Researcher: This site poses a chemical problem. A helix presents basic, acidic and greasy side chains almost side by side, and nearby loops add more charge. How does a nanobody satisfy all of that at once? The target is UPF0102 protein F9K33_08970, from a bacterium.
Target sequence: MPSKSKTVGNRGESLAEEFLRKKNYEILAKQYRFRNGEIDIVAKTGTILVFVEVKTADLTYVSESPFGEPETWLTVTKQKFLRKSAEHYLWKNKIGEMDCRFDLIAVRIYSDHEEINHIENAFWM
Starting nanobody, our first baseline: DVQLVESGGGLVQPGGSLRLSCAASESIADIYIMAWYRQGPGEQRELVAVIFDDGSTDYADSVKGRFTISRDNAKNMVYLLMSNLRPEDTAVYYCNRILGRPWGQGTQVTVSS

Here is the predicted structure of the unmutated complex.
């Protein structure tokens, strides 16, 4: 069986995908890996290609995350890996000129509901 | 943002050669893919050549065998050597990273008799 944190992460990514689809984003890929990076969701909104990182906090049994707010979990090193993975995605899929951005979706899972915070343009190239 | 200045374009006869240069304002060593693009009259900008951080390269079919991309990370330079030029290669040529914005001014290449 997957670990508790992996199961929570998988649920968070599913919730983020559903959230994006409800906002009329087209989901193009999930868990896109290249070298030491992984893009959780690759999506499209209108003419913009969106590379999405999902951070999930399990708050089922606590009032706040012991690891700080999920919005703060994306390190500079991870941002570098995400940029390289995004560049590889564009090259591999023969995508020419298209506007791109990196988004963060913070998912908080409580015992009786979930909360989603979608941060557009969460970091730069 | 990395600022990029393209140069080396000009008027050349069919069959001729040109070497384009791209000067970067800061280090390109950590940039995974550097690329040359071109935009012909009334056309969309198209990818022409790429060079990866490990030195490997790839090219659009229309220029394969005629164009050579290279990078000099120590000098923060990217080059495009164009040989056996054809009228169809007439375009403004731009250098950028794959996710890069903004675009520079480009350098005009005109292939005409």
């Amino acid at each position: 069986m997957p670990s508790k944190s992996k199961t929570v992460g998988n649920r968070g990514e599913s919730l983020a995908e559903e959230f994006l689809r409800k906002k009329n984003y087209e989901i193009l890929a999930k868990q896109y890996r290249f070298r030491n990076g992984e893009i959780d969701i690759v999506a499209k909104t209108g003419t913009i290609l969106v590379f999405v990182e999902v951070k999930t906090a399990d708050l089922t049994y606590v009032s706040e995350s012991p690891f700080g707010e999920p919005e703060t979990w994306l390190t500079v090193t991870k941002q570098k890996f995400l940029r390289k993975s995004a560049e590889h995605y564009l090259w591999k899929n023969k995508i020419g000129e298209m506007d791109c951005r990196f988004d963060l979706i913070a998912v908080r899972i409580y015992s009786d509901h979930e909360e989603i915070n979608h941060i557009e343009n969460a970091f730069w190239m | 943002d990395v600022q990029l200045v393209e140069s080396g374009g000009g008027l050349v006869q069919p069959g001729g050669s040109l070497r384009l240069s791209c000067a970067a304002s800061e280090s390109i060593a950590d940039i995974y893919i550097m690329a040359w693009y071109r935009q012909g009259p009334g056309e969309q900008r198209e990818l022409v050549a790429v060079i990866f951080d490990d030195g490997s390269t790839d090219y659009a079919d229309s220029v394969k065998g005629r164009f050579t991309i290279s990078r000099d990370n120590a000098k923060n330079m990217v080059y495009l050597l164009m040989s056996n030029l054809r009228p169809e290669d007439t375009a403004v040529y731009y250098c950028n990273r794959i996710l890069g914005r903004p675009w520079g001014q480009g350098t005009q290449v005109t292939v005409s008799s």

Modeller: Positions are counted straight along each chain, not in an antibody scheme. Everything here, structures and binding effects alike, is computed; none of it is an experimental finding. In the starting model, the binder's CDR1 and CDR2 lie over the target's R35, K84, E87, H88 and W91, while CDR3 reaches E87, L90 and the loop around D99.

Researcher: Start in CDR2, with D to S at position 53. The aspartate forms salt bridges with the target's R35 and K84. Is the interaction likely to be reinforced by this mutation?

Modeller: No, the prediction is that it is undermined, so the baseline stays. The model gives no reliable placement for the serine. A likely reason is charge: serine is neutral and can't pair with two basic residues.

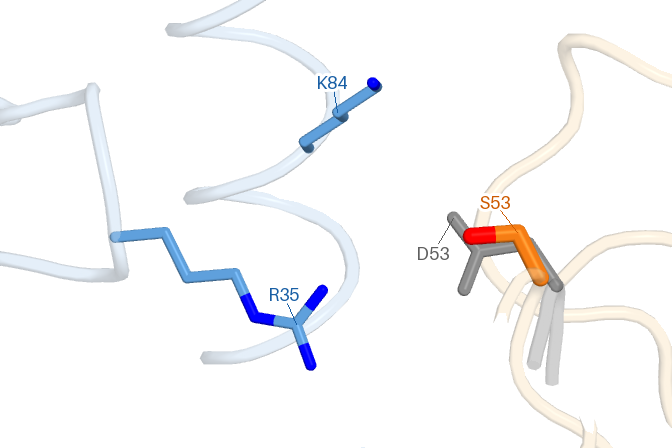
D to S at position 53, with the old side chain in gray, the new one in orange and the target's R35 and K84 in blue. These views use one predicted model apiece and draw its polar contacts as dashes; the text goes by what most predictions agree on, which may be fewer bonds.

Researcher: Now three mutations together: D to Y at position 30, Y to H at position 32 and R to Y at position 101. D30 only grazes the target's K84. Y32 lies against F34, R35, K84, E87 and H88. R101 has a salt bridge with D99 and a side-chain hydrogen bond to the backbone of M98. Any binding penalty?

Modeller: Yes, a predicted penalty, and the baseline is unchanged. The new contacts can't be read with confidence. Losing the arginine's charge opposite D99 may contribute, but the three effects can't be separated.

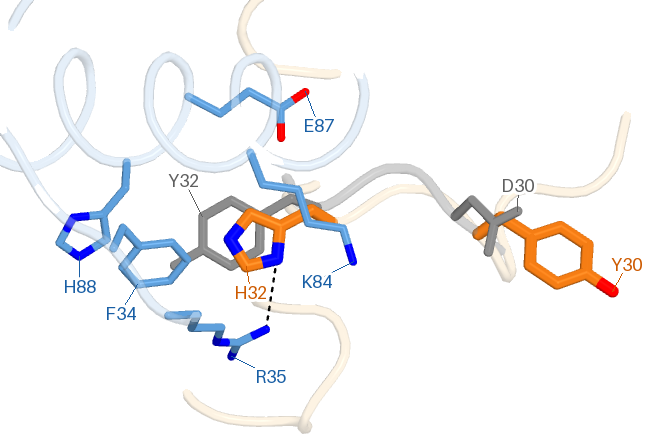
Y to H at position 32 and D to Y at position 30, near the target's F34, R35, K84, E87 and H88.

Researcher: In CDR3, take L to I at position 99. The leucine sits against the target's A86, E87, L90, C100 and M125. In which direction does this mutation push binding?

Modeller: Upward, by prediction, and this design becomes the baseline. The isoleucine touches the same five residues, so the contacts don't explain the gain. The two side chains are equally greasy and differ only in shape, which may be what matters.

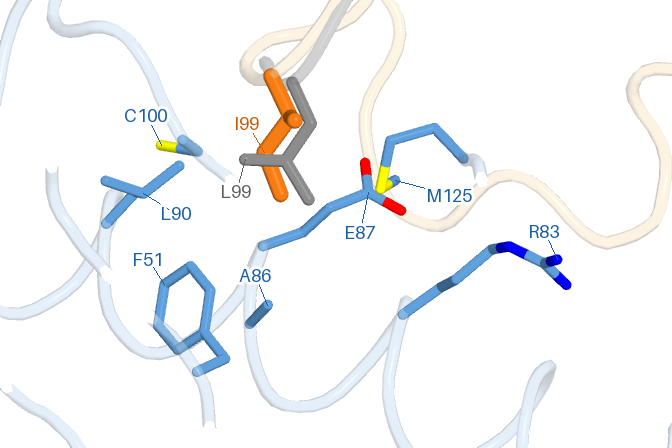
L to I at position 99, among the target's A86, E87, L90, C100 and M125.

Researcher: Its neighbour, then: I to R at position 98. The isoleucine rests on the target's E87 and W91. Would this variant bind less well than the baseline?

Modeller: Yes, far less well, according to the model, so the baseline holds. The arginine side chain hydrogen-bonds to the backbone of I95, and the binder's Y32 gains a hydrogen bond to H88. But the isoleucine's greasy contacts go, and so does the salt bridge between R101 and D99. Those losses may outweigh the gains.

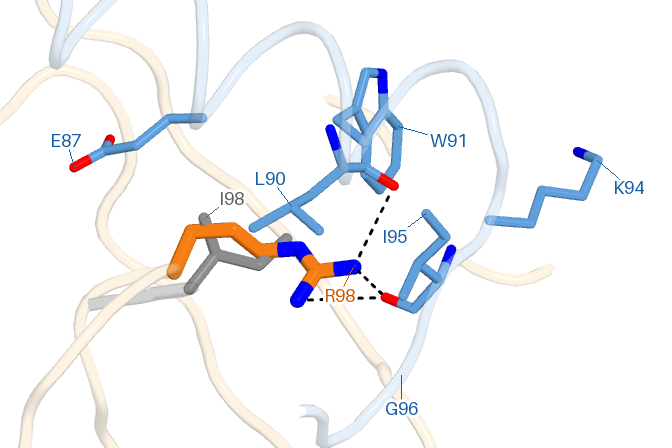
I to R at position 98, near the target's E87, W91 and I95.

Researcher: Back to CDR2 for F to Y at position 52. The phenylalanine lies on the target's W91. Is the mutation harmful or helpful?

Modeller: Harmful, apparently, with a large predicted loss. The baseline remains. The tyrosine's position is too uncertain to describe. The added hydroxyl makes the ring more polar, which may suit a greasy contact less well.

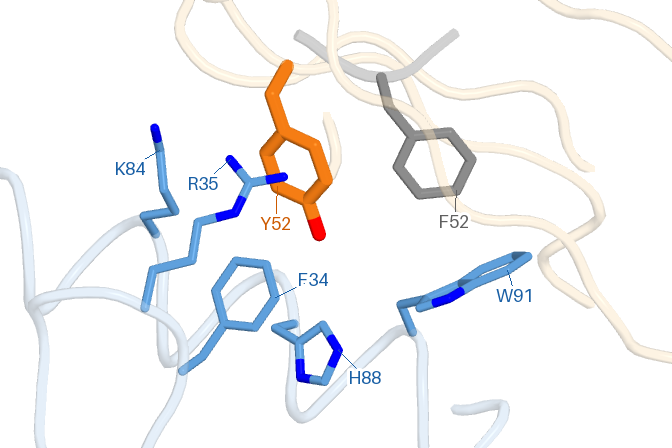
F to Y at position 52, close to the target's W91.

Researcher: I need a binder at least as good as the baseline. Does Y to F at position 32 clear that bar? The tyrosine covers the target's F34, R35, K84, E87 and H88, and its backbone hydrogen-bonds to E87.

Modeller: No, it is predicted to fall far short, and the baseline stands. No dependable contacts emerge for the phenylalanine. Only a hydroxyl is removed, so that polar group probably matters, though the listed contacts don't show how.

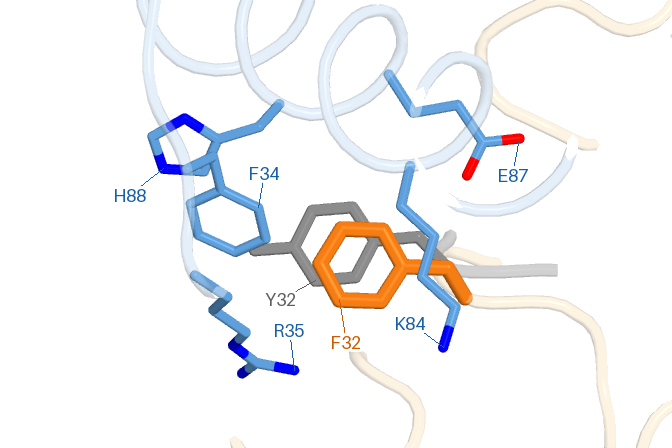
Y to F at position 32, facing the target's F34, R35, K84, E87 and H88.

Researcher: Next, A to I at position 29, Y to D at position 32 and V to P at position 50. A29 has no steady contact with the target, Y32 has the contacts just described, and V50 rests on W91. Is the interaction likely to be reinforced?

Modeller: No, it is likely to be strongly undermined, on the model's evidence. The baseline is kept. The variant's contacts are unresolved. Aspartate lacks the broad aromatic ring of tyrosine, a plausible part of the loss, but the trio can't be untangled.

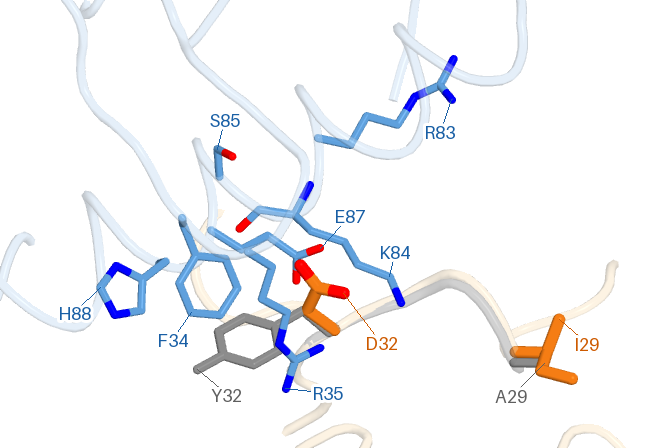
Y to D at position 32 and A to I at position 29, laid onto the earlier design's pose, near the target's F34, R35, K84, E87 and H88.

Researcher: Try I to Y at position 33. The isoleucine sits on the target's W91, and its backbone hydrogen-bonds to E87. Any binding penalty?

Modeller: Yes, a large one is predicted, so the baseline doesn't move. The model can't settle where the tyrosine goes. It is much bulkier than isoleucine and may not fit the same space.

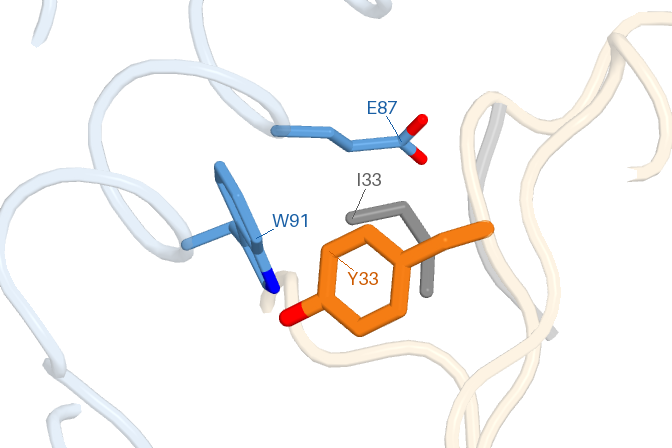
I to Y at position 33, beside the target's E87 and W91.

Researcher: Consider Y to L at position 32, D to S at position 53 and D to R at position 58. Y32 and D53 have the roles already described, and D58 touches W91. In which direction does this design push binding?

Modeller: Sharply downward, by prediction, leaving the baseline in place. The whole binder shifts. L32 now touches E87, H88 and W91, S53 hydrogen-bonds to W91, and R58 hydrogen-bonds to the backbone of K94. Gone are the salt bridges from D53 to R35 and K84, from D30 to K80 and from R45 to E97. Lost charge pairing is a reasonable suspect, with no single mutation to blame.

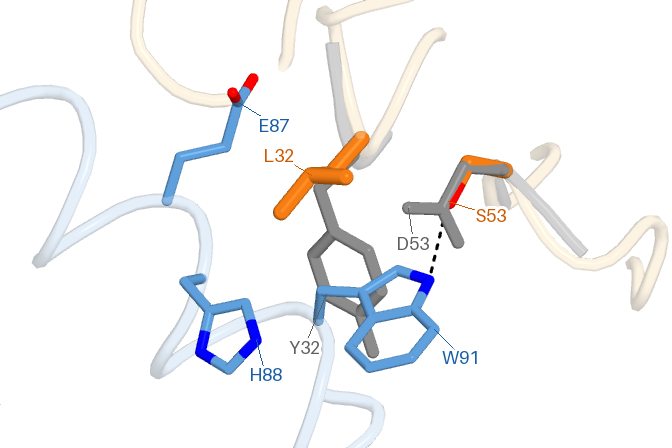
Y to L at position 32 and D to S at position 53, with the old binder laid onto the new pose, near the target's E87, H88 and W91.

Researcher: Now R to L at position 97, in CDR3. The arginine pairs with the target's E87 and lies against M125. Would this variant bind less well than the baseline?

Modeller: Yes, much less well in the predictions, and the baseline is retained. The leucine makes no lasting contact, the binder shifts, and R101 loses its salt bridge with D99. Leucine has no charge to offer E87, which probably accounts for much of this.

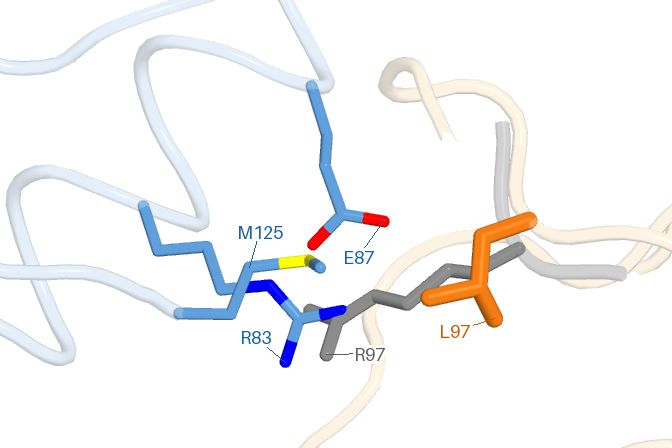
R to L at position 97, near the target's E87 and M125.

Researcher: Another set: D to S at position 53, I to L at position 99 and R to N at position 101. D53 pairs with R35 and K84, I99 nestles among A86, E87, L90, C100 and M125, and R101 pairs with D99. Harmful or helpful?

Modeller: Harmful, apparently, and by a wide predicted margin. The baseline carries on. The new contacts are unclear. Two charged partners are replaced by neutral residues, which may explain part of the drop; the shares can't be divided.

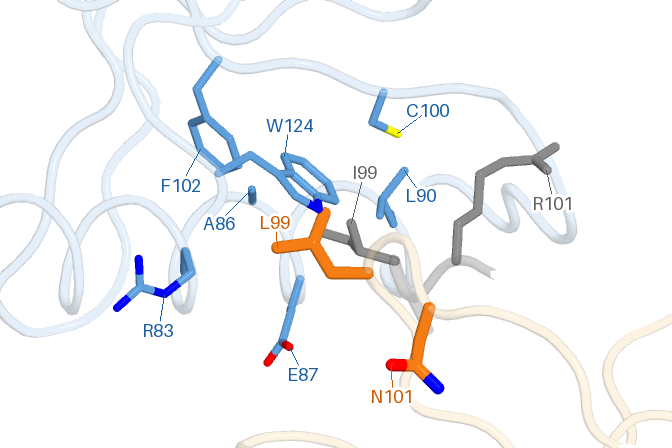
I to L at position 99 and R to N at position 101, near the target's A86, E87, L90 and C100.

Researcher: What about D to Q at position 30, I to R at position 33 and F to M at position 52? D30 forms a salt bridge with the target's K80, while I33 and F52 both sit against W91. Does this design at least match the baseline?

Modeller: No, it is expected to fall far short, so the baseline survives. The model offers no firm contacts. A charged arginine replacing greasy I33 is one plausible problem, though the other two mutations may contribute.

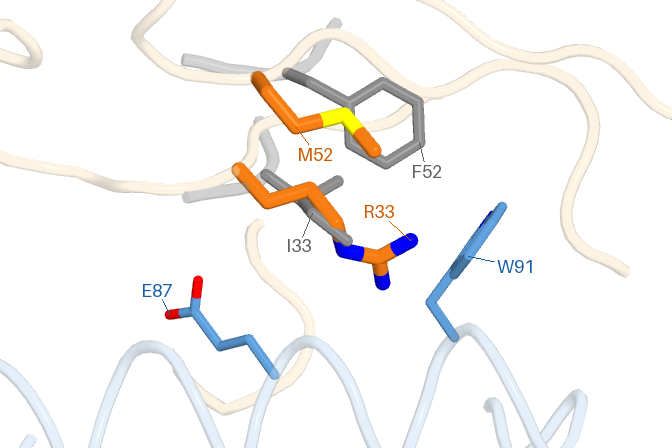
I to R at position 33 and F to M at position 52, near the target's E87 and W91.

Researcher: Then D to W at position 53, D to F at position 58 and I to K at position 98. D53 pairs with R35 and K84, D58 touches W91, and I98 touches E87 and W91. Is the interaction likely to be reinforced?

Modeller: No, the model expects it to be undermined, and the baseline keeps its place. The binder shifts: W53 meets W91, F58 meets G96, and K98 touches L90 and hydrogen-bonds to the backbone of M98. D1 even gains a salt bridge with R83. Still, D53's charge pairing disappears, a possible reason that can't be isolated here.

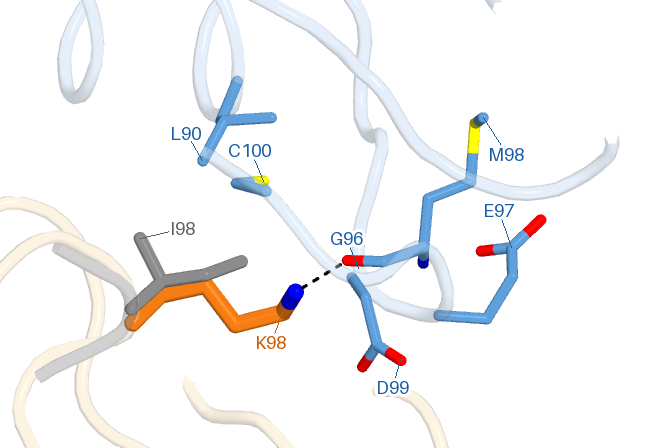
I to K at position 98, with the old binder laid onto the new pose, near the target's L90 and M98.

Researcher: Take D to Q at position 58, I to R at position 98 and I to L at position 99. D58 rests on W91, I98 on E87 and W91, and I99 on A86, E87, L90, C100 and M125. Any binding penalty?

Modeller: Yes, a penalty is predicted; the baseline is untouched. Q58 still rests on W91. R98 touches L90 and hydrogen-bonds to the backbone of I95. L99 swaps M125 for R83 and F102. The contacts look plentiful, so they don't explain the loss.

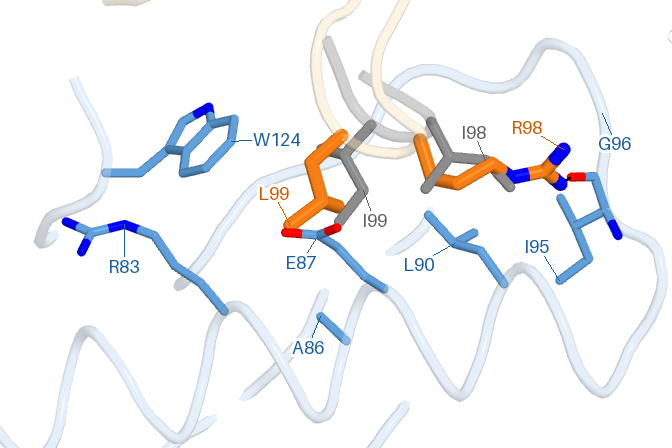
I to L at position 99 and I to R at position 98, near the target's R83, A86, E87, L90 and I95.

Researcher: Next come Y to F at position 32, F to P at position 52 and R to Y at position 101. Y32 covers the five residues from F34 to H88 named earlier, F52 lies on W91, and R101 pairs with D99. In which direction does this push binding?

Modeller: Steeply downward, as modelled, so the baseline persists. F32 keeps all five packing partners, but P52 and Y101 hold no steady contact. D54 gains a salt bridge with R35, without rescuing the design. The lost arginine charge may matter, but so may the other changes.

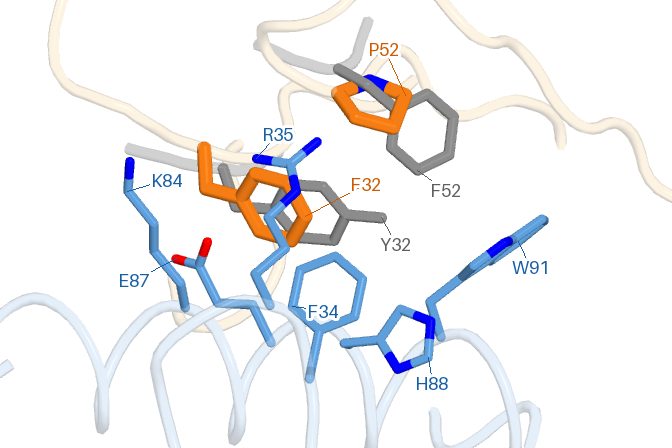
Y to F at position 32 and F to P at position 52, near the target's F34, R35, K84, E87, H88 and W91.

Researcher: Staying in CDR2: S to N at position 56, T to K at position 57 and D to Q at position 58. S56 and T57 have no steady contact with the target; D58 rests on W91. Would this variant bind less well than the baseline?

Modeller: No, it is predicted to bind better, and it becomes the baseline. Yet the contacts hardly change: N56 and K57 still have none that last, and Q58 still rests on W91. They don't explain the gain, nor show which mutation brings it.

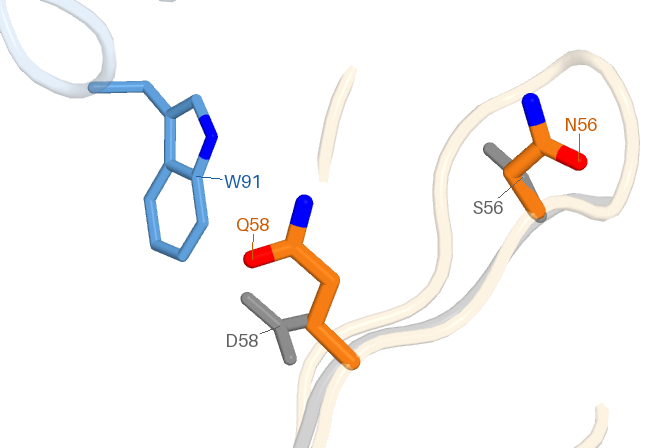
D to Q at position 58 and S to N at position 56, near the target's W91.

Researcher: From there, I to L at position 33, F to A at position 52 and I to R at position 98. I33 touches W91 and its backbone hydrogen-bonds to E87; F52 touches W91; I98 touches E87 and W91. Harmful or helpful?

Modeller: Helpful, apparently, and this design is the new baseline. L33 keeps its predecessor's contacts and adds packing on E87. A52 still reaches W91. R98 lies against E87 and L90, and hydrogen-bonds to the backbone of I95 and G96. Q58 gains a side-chain hydrogen bond to the backbone of W91. Arginine's charge may suit E87, but the same mutation alone is predicted to hurt the earlier baseline, so its value seems to depend on its surroundings.

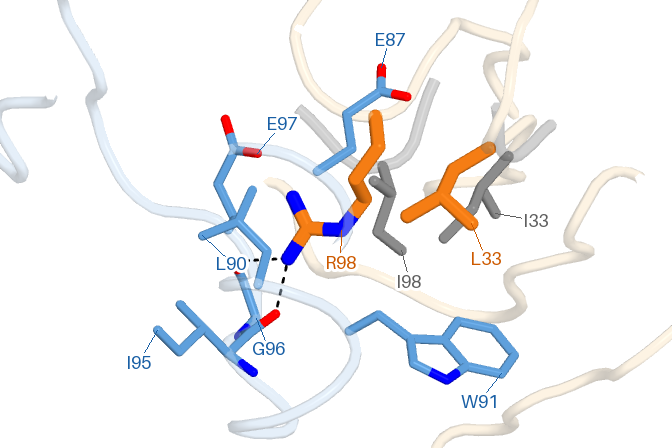
I to R at position 98 and I to L at position 33, near the target's E87, L90, W91, I95 and G96.

Researcher: Now Q to D at position 58. The glutamine rests on W91 and hydrogen-bonds to its backbone. Does this variant at least match the baseline?

Modeller: No, the prediction has it falling short, and the baseline stays. The aspartate still touches W91 but loses the hydrogen bond. Its shorter, negatively charged side chain is probably a poorer match there.

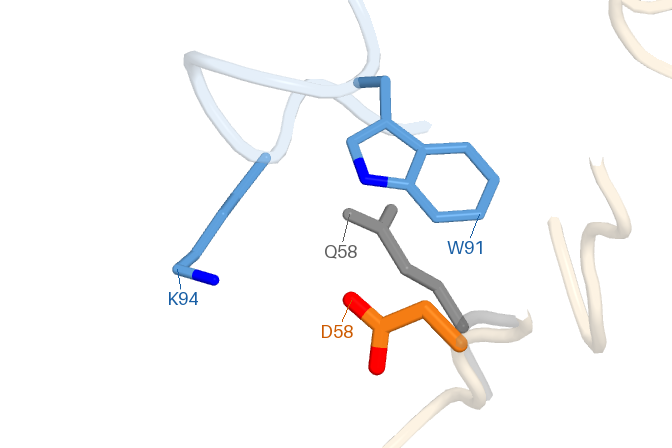
Q to D at position 58, beside the target's W91.

Researcher: And D to A at position 30, Q to N at position 58 and I to L at position 99? D30 now pairs with K84, Q58 is as just described, and I99 touches A86, E87 and L90, with backbone hydrogen bonds to R83 and E87. Is the interaction likely to be reinforced?

Modeller: No, likely undermined, in the model's view, and the baseline is kept. A30 merely brushes K84, and N58 touches W91 without the hydrogen bond. L99 reaches further, to C100, F102 and W124. The lost salt bridge may outweigh that, though the three effects remain mixed.

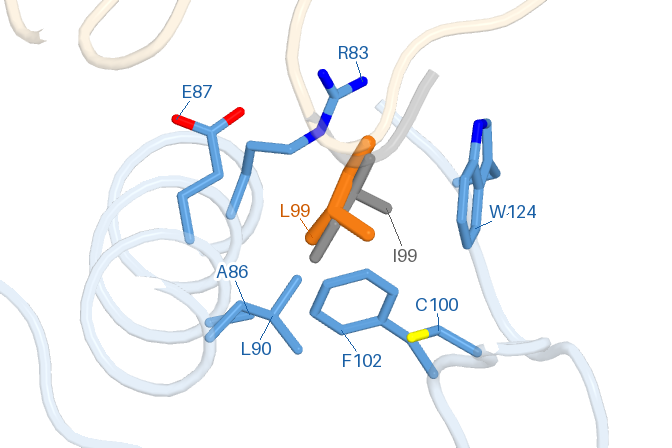
I to L at position 99, near the target's A86, E87, L90, C100, F102 and W124.

Researcher: So which design stands as the overall best?

Modeller: The one with L33, A52, N56, K57, Q58, R98 and I99. Its predicted advantage over the starting nanobody is large.
Final nanobody: DVQLVESGGGLVQPGGSLRLSCAASESIADIYLMAWYRQGPGEQRELVAVIADDGNKQYADSVKGRFTISRDNAKNMVYLLMSNLRPEDTAVYYCNRRIGRPWGQGTQVTVSS

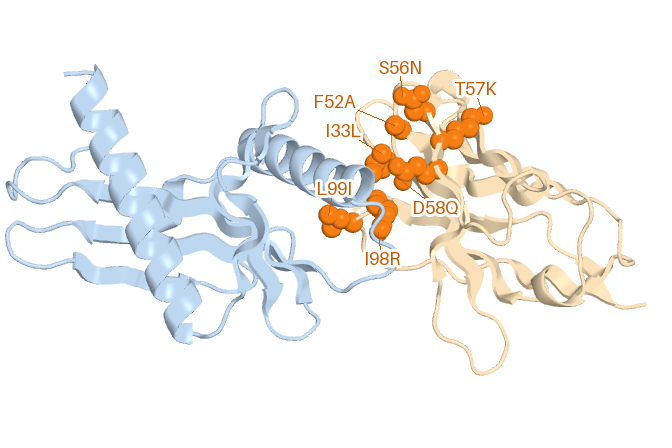
The whole final complex, with the target in pale blue, the binder in pale orange and the side chains that differ from the start as orange spheres.

Researcher: What does this target want from a binder?

Modeller: The predictions favor matching each patch in kind. Toward the basic R35 and K84, keep an acid at position 53; serine alone is predicted to weaken binding. An acid at position 30 also looks useful, though it is replaced only in groups. Keep tyrosine at position 32, since even phenylalanine is predicted to cost a lot.

Around W91, position 33 favors a mid-sized greasy residue, isoleucine or leucine, over tyrosine. Position 52 accepts phenylalanine, or alanine in the final setting, but not tyrosine in the one tested. Glutamine beats aspartate at position 58 in the final design.

For E87, keep arginine at position 97. At position 99, isoleucine beats leucine when tested alone. Arginine at position 98 works only in company: alone it is predicted to hurt, yet it belongs to a winning trio. R101 is less certain, because it is replaced only within losing groups.

The main things to avoid are neutral residues where a salt bridge forms, extra bulk or charge at position 33, and the assumption that more contacts mean tighter predicted binding.